Client: The target is a thioredoxin family protein from Virgibacillus: MIHITFYTKAKCSLCDEALSLVELLINDYSCTLEIRDIYSNEEWLEKYHLSIPVISVDGIELNCEQISFESLDATFREAQKKHKA

My starting nanobody, numbered sequentially, is: QVQLVESGGGLVQAGGSLRLSCAASGRTDSIKMMGWFRQAPGKERESVAAIGRKGNIIHYADSVKGRFTISRDNSKNTVYLQMNSLKPEDTAVYYCAAQNRLGPLYPEYVDYWGQGTQVTVSS

Predicted starting complex, target first:
Amino acid sequence: MIHITFYTKAKCSLCDEALSLVELLINDYSCTLEIRDIYSNEEWLEKYHLSIPVISVDGIELNCEQISFESLDATFREAQKKHKA
Amino acid sequence: QVQLVESGGGLVQAGGSLRLSCAASGRTDSIKMMGWFRQAPGKERESVAAIGRKGNIIHYADSVKGRFTISRDNSKNTVYLQMNSLKPEDTAVYYCAAQNRLGPLYPEYVDYWGQGTQVTVSS
Repeated sequence: MIHITFYTKAKCSLCDEALSLVELLINDYSCTLEIRDIYSNEEWLEKYHLSIPVISVDGIELNCEQISFESLDATFREAQKKHKA
Repeated sequence: QVQLVESGGGLVQAGGSLRLSCAASGRTDSIKMMGWFRQAPGKERESVAAIGRKGNIIHYADSVKGRFTISRDNSKNTVYLQMNSLKPEDTAVYYCAAQNRLGPLYPEYVDYWGQGTQVTVSS
């Protein structure tokens, strides 16, 4: 099962758009999604505040400049491949 | 129109457990997130946990992670909060909330609120 973590904050349109893409794609995979608000944890805020939205797919991170439908789909396919191997 | 009805609150000793339930009825098709807030006396209402419609999208506050588990029963349109290892600081009114938008539960985006159920944890 693929473990996905999505880092976001309130009032972030890029975050909302990215999460909508994730929602579309995760239905095709066996996965769980944990949502983390970076303002609820000092470590997350320090690490991610300049790069949100950030998605971690089994530890492989994509930041706001890297997230697209194509990059997400490719990342999910690679993660699924590792679980089947 | 959506109605949310909480149950399961009560008095429990520290270290104990409670399970809260929230049954949703009415026009629930547009709801994307459901979950729980809590408000202690003199404090601001805070998000506790949230779960997406299919159950594979989840959020927990750091203060409850590892102790509380949110789940849902698709057949009953009901969300549960299993609260283990309860502490006096968990004492609050717990509110069920539903939101038509995907993402963390934020008070200003919550579309429907329950009336709340009291949880009291004695030392």

Consultant: All structures and binding effects here are computed predictions, not experimental findings.

Client: If I57F+Y106N went into the binder, would the complex be more or less stable?

Consultant: Much less stable, by prediction. The binder's Ile57, in CDR2, rests against target Ile26, Leu33 and Ile35. Its Tyr106, in CDR3, lies against target Lys9, Ala10 and Asp37, hydrogen bonding to Asp37 and the Ala10 backbone. The variant cannot be placed reliably. Phenylalanine may crowd the first site and asparagine underfill the second, but this round cannot separate them.

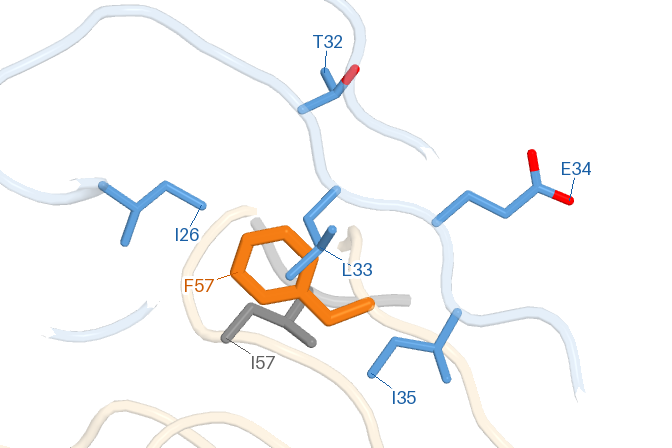
I57F beside target Ile26, Leu33 and Ile35, with the old side chain gray, the new one orange and target residues blue. Dashes in these pictures mark polar contacts in a single prediction; only those that persist from model to model count as bonds in the text.

Client: Does binding get worse or better with I58L+P104A?

Consultant: Worse, the predictions suggest. The binder's Ile58, in CDR2, makes backbone hydrogen bonds with target strand residues Leu33 and Ile35, while its Pro104, in CDR3, sits against Thr8 and Ile35. No dependable pose emerges. Leucine could keep those bonds, whereas alanine offers less nonpolar surface than proline, though neither substitution is isolated.

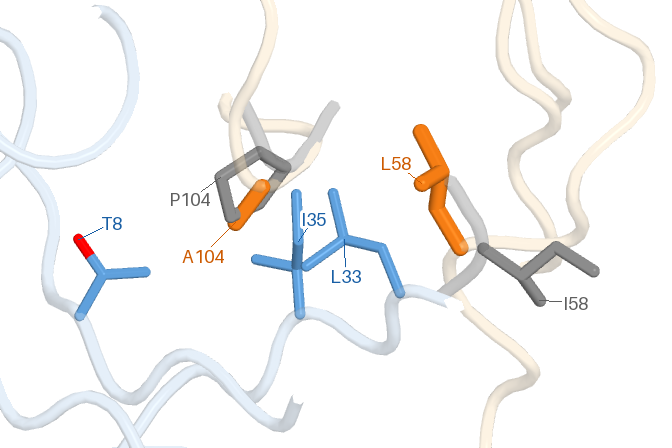
I58L+P104A with target Thr8, Leu33 and Ile35.

Client: What is the net effect of I58P?

Consultant: A large predicted loss, with the binding position left uncertain. Proline lacks a backbone amide hydrogen and restricts the chain's shape, so it probably breaks the pairing with target Leu33 and Ile35.

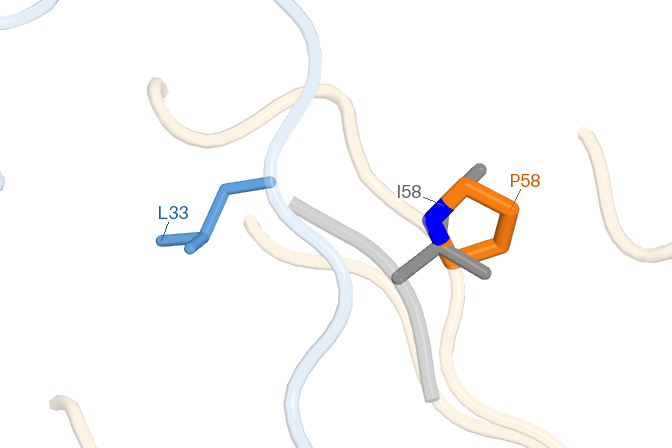
I58P laid onto the earlier design's pose, beside target Leu33.

Client: Tell me plainly whether Y106K helps or harms.

Consultant: It is predicted to harm binding greatly, and no clear pose remains. Lysine might seem a match for target Asp37, but it lacks tyrosine's flat ring and hydroxyl, and brings positive charge near target Lys9. The site seems to want shape and hydrogen bonding together.

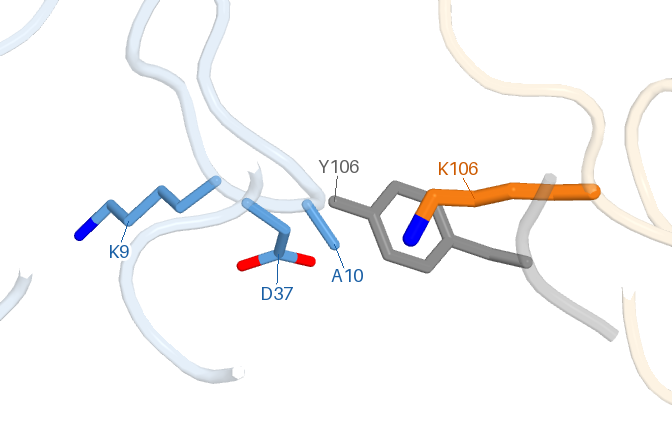
Y106K with target Lys9, Ala10 and Asp37.

Client: Claim: Y109F binds better than the running best. Agree or disagree?

Consultant: Disagree; it is predicted to bind worse, with an unresolved placement. The binder's Tyr109, in CDR3, only grazes target Lys11. Phenylalanine removes just the hydroxyl, so that group may matter, although such a faint contact explains little.

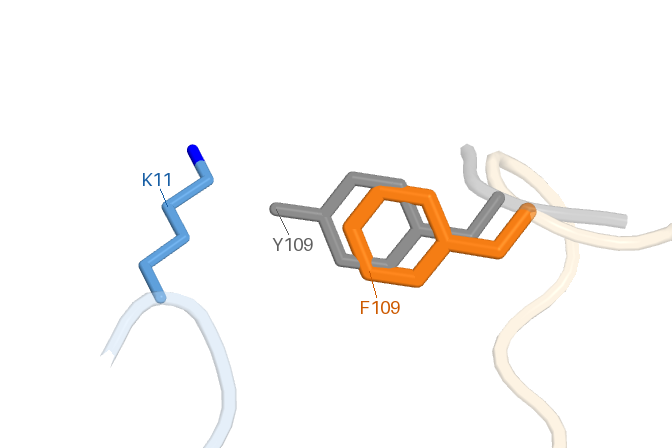
Y109F beside target Lys11.

Client: Would L102H+Y109H make the complex more or less stable?

Consultant: Far less stable in the model, which finds no convincing arrangement. The binder's Leu102, in CDR3, lies against Leu19 and Glu23 on a target helix. Histidine puts a polar ring there and also shortens the reach of position 109 toward Lys11. Either could be responsible.

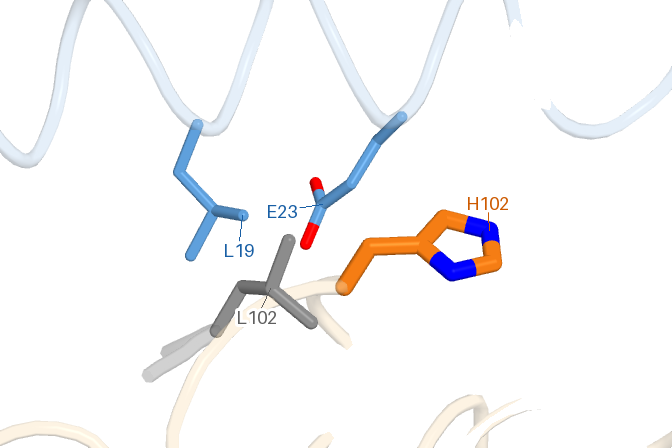
L102H with target Leu19 and Glu23.

Client: Is binding worse or better with I57L?

Consultant: Much worse, as computed, and the pose becomes doubtful. Leucine matches isoleucine in size and hydrophobicity but branches one carbon farther out. I infer that the patch formed by target Ile26, Leu33 and Ile35 is selective about shape.

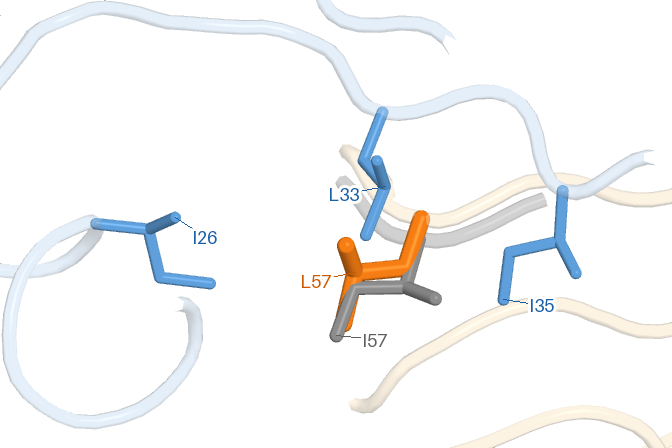
I57L among target Ile26, Leu33 and Ile35.

Client: What is the net effect of L102Y?

Consultant: A heavy predicted loss, without a trustworthy pose. Tyrosine could in principle hydrogen bond to target Glu23, but its long, rigid side chain probably cannot copy leucine's compact fit against Leu19.

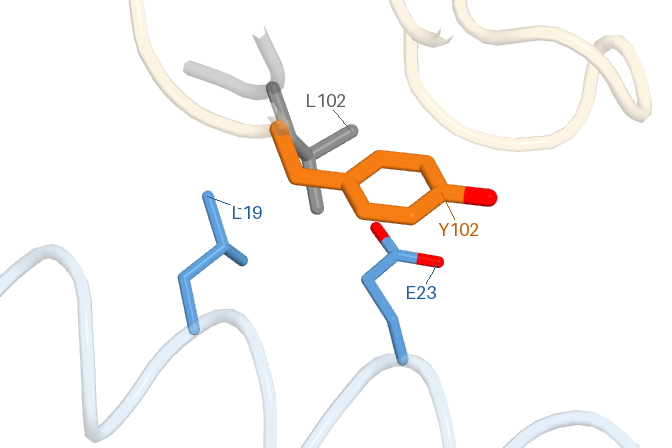
L102Y beside target Leu19 and Glu23.

Client: Does G103A help or harm?

Consultant: It harms predicted binding and leaves the docking unsettled. The binder's Gly103, in CDR3, just brushes target Leu19 and Ile35. There may be no room for even a methyl group, or the loop may need a bend that glycine adopts most easily.

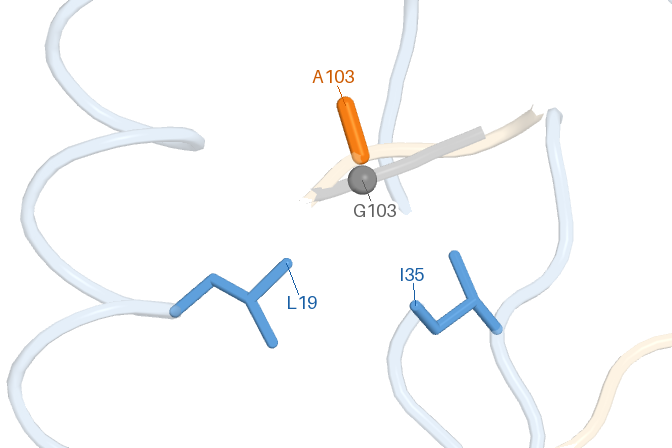
G103A with target Leu19 and Ile35.

Client: Claim: R101K beats the running best. Agree?

Consultant: Agree, it is predicted to bind better. The binder's Arg101, in CDR3, forms a salt bridge with Asp16 on a target helix, and lysine keeps it. The smaller charged group may fit more comfortably, but the contacts do not explain the gain. R101K is carried forward.

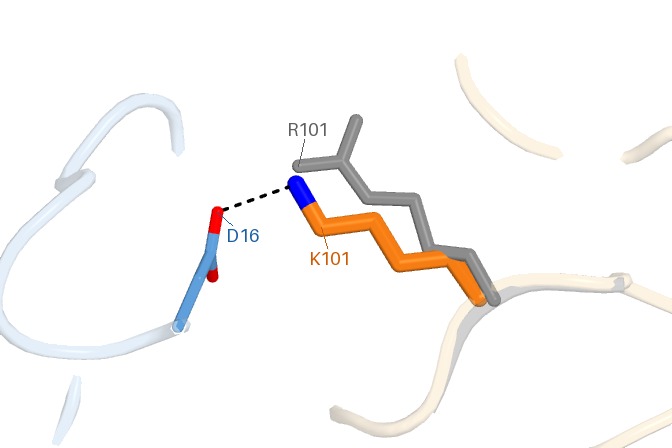
R101K beside target Asp16.

Client: With K101P, would the complex be more or less stable?

Consultant: Much less stable, according to the model, which cannot settle on a pose. Proline has no charge to offer target Asp16, and its ring may also distort CDR3.

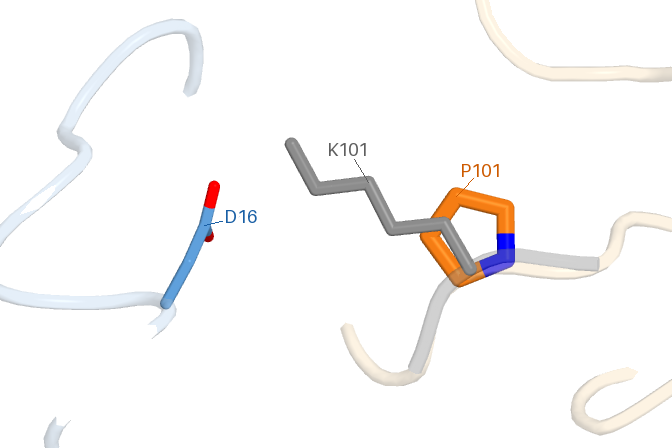
K101P beside target Asp16.

Client: Does binding get worse or better with G103L?

Consultant: Far worse, by prediction, with no reliable placement. Target Leu19 and Ile35 might look like inviting hydrophobic partners, but leucine fares poorly, as alanine did. That suggests a tight gap or a backbone shape that needs glycine.

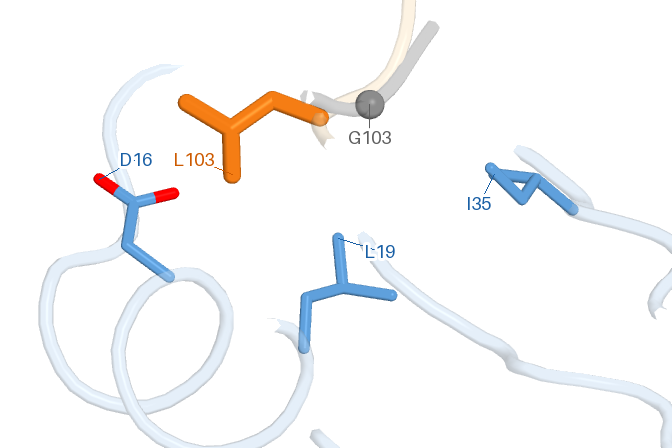
G103L with target Asp16, Leu19 and Ile35.

Client: What is the net effect of I58R?

Consultant: Essentially none is predicted. Arginine keeps the backbone hydrogen bonds to target Leu33 and Ile35, which suggests that this position works mainly through its main chain. Elsewhere, binder Asn56 gains a hydrogen bond to target Asn27, while binder Lys32 loses a salt bridge with Glu23. The running best keeps Ile58.

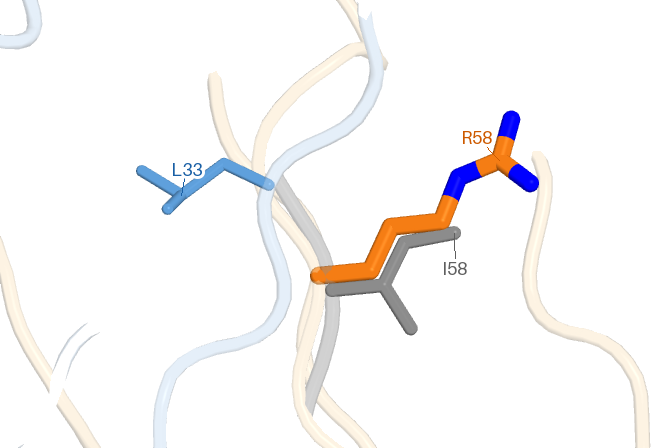
I58R beside target Leu33.

Client: Plainly, does L102A help or harm?

Consultant: It harms predicted binding severely, and the pose is uncertain. Alanine is nonpolar but probably too short to cover target Leu19 and Glu23 as leucine does. Merely avoiding bulk seems insufficient here.

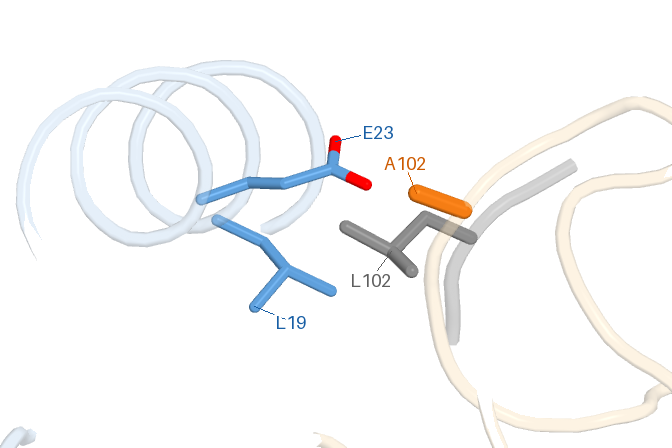
L102A with target Leu19 and Glu23.

Client: Claim: G52N is a better binder than the running best. Agree or disagree?

Consultant: Agree, and the predicted gain is large. The binder's Gly52, in CDR2, has no consistent target contact, and asparagine only skims Glu23. Around it, however, binder Ile57 now also presses against Glu23 and binder Asn56 hydrogen bonds to Asn27, although the salt bridge from binder Lys32 to Glu23 disappears. Asparagine may work indirectly, settling CDR2 against the target helix. G52N joins R101K in the running best.

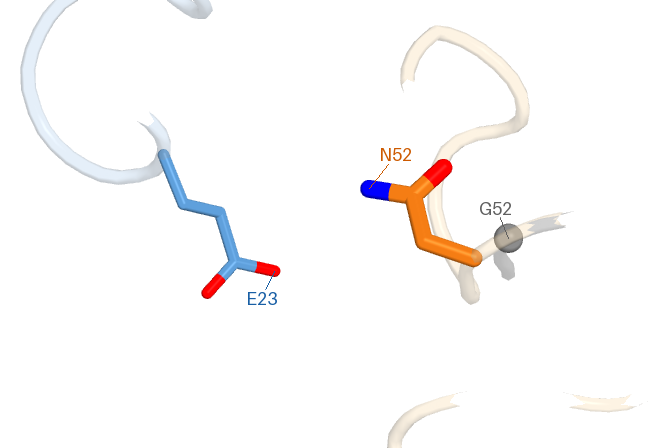
G52N beside target Glu23.

Client: Would L102S leave the complex more or less stable?

Consultant: Far less stable, as modelled, with no well-defined docking. Serine is small and polar, so it probably leaves target Leu19 uncovered. Together with the alanine and tyrosine results, this points to a need for a medium-sized aliphatic side chain.

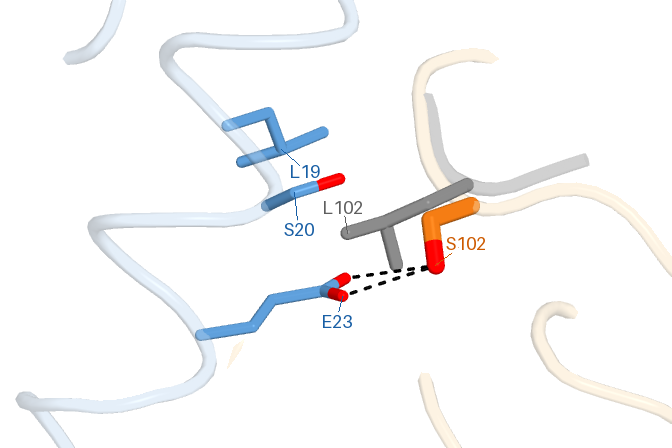
L102S with target Leu19, Ser20 and Glu23.

Client: Is binding worse or better with I58T+P104I?

Consultant: Better, the predictions say. Binder Thr58 preserves the backbone bonds to target Leu33 and Ile35, and threonine, like isoleucine, suits an extended strand. Binder Ile104 keeps proline's contacts with Thr8 and Ile35 and also reaches Asp37. That wider coverage may help, but neither substitution can be credited alone. Both are carried forward.

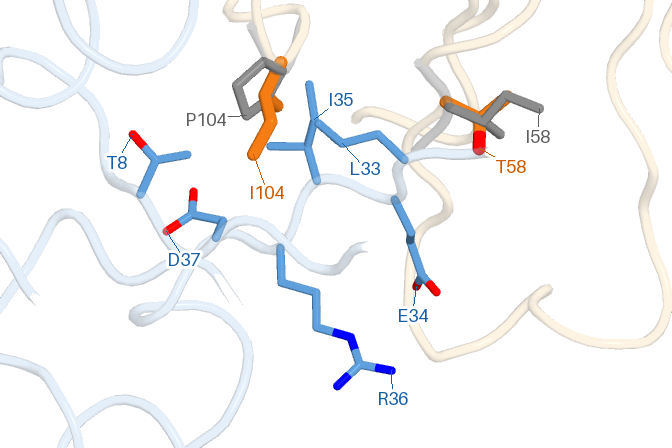
I58T+P104I with target Thr8 and the stretch from Leu33 to Asp37.

Client: Which design is best overall?

Consultant: The one carrying G52N+I58T+R101K+P104I, which has a confidently modelled interface and is predicted to bind far better than the starting nanobody.

Its sequence is: QVQLVESGGGLVQAGGSLRLSCAASGRTDSIKMMGWFRQAPGKERESVAAINRKGNITHYADSVKGRFTISRDNSKNTVYLQMNSLKPEDTAVYYCAAQNKLGILYPEYVDYWGQGTQVTVSS

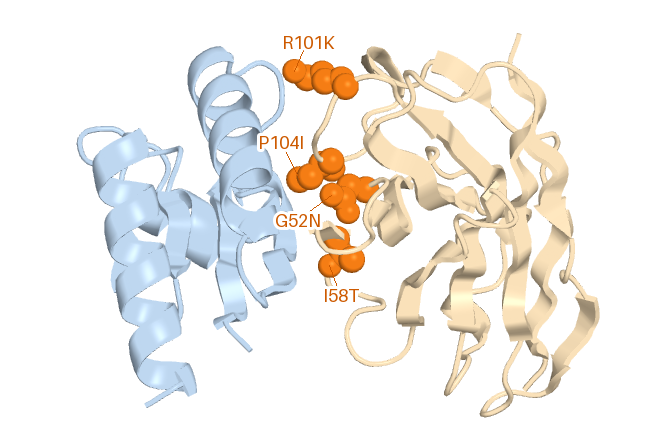
The whole final complex, with the target pale blue, the binder pale orange and side chains that differ from the start as orange spheres.

Client: What does this target want from a binder?

Consultant: The predictions favor a CDR2 whose backbone, at positions 56 and 58, pairs with the target strand at Leu33 and Ile35. Position 58 accommodates isoleucine, arginine or threonine, but apparently not proline. They favor isoleucine at 57 for the hydrophobic patch, and asparagine at 52 beside Glu23. Binder Lys54 and Asn56 meet target Asn27, His59 covers Ile35, and framework residues Asp62 and Lys65 engage Asn41 and Glu34, although none of these five binder residues is varied here.

In CDR3, they favor a positive charge at 101 for target Asp16, preferably lysine, followed by leucine at 102 against Leu19 and glycine at 103. Isoleucine at 104, seen only alongside Thr58, covers Thr8, Ile35 and Asp37. Tyrosine suits both 106, where it hydrogen bonds to Ala10 and Asp37, and 109, where the final design bonds to the Lys11 backbone.

The predictions argue against proline at 58 or 101, small or aromatic replacements at 102, added bulk at 103, and giving up either tyrosine. Even a swap as mild as isoleucine to leucine at 57 carries a large predicted cost.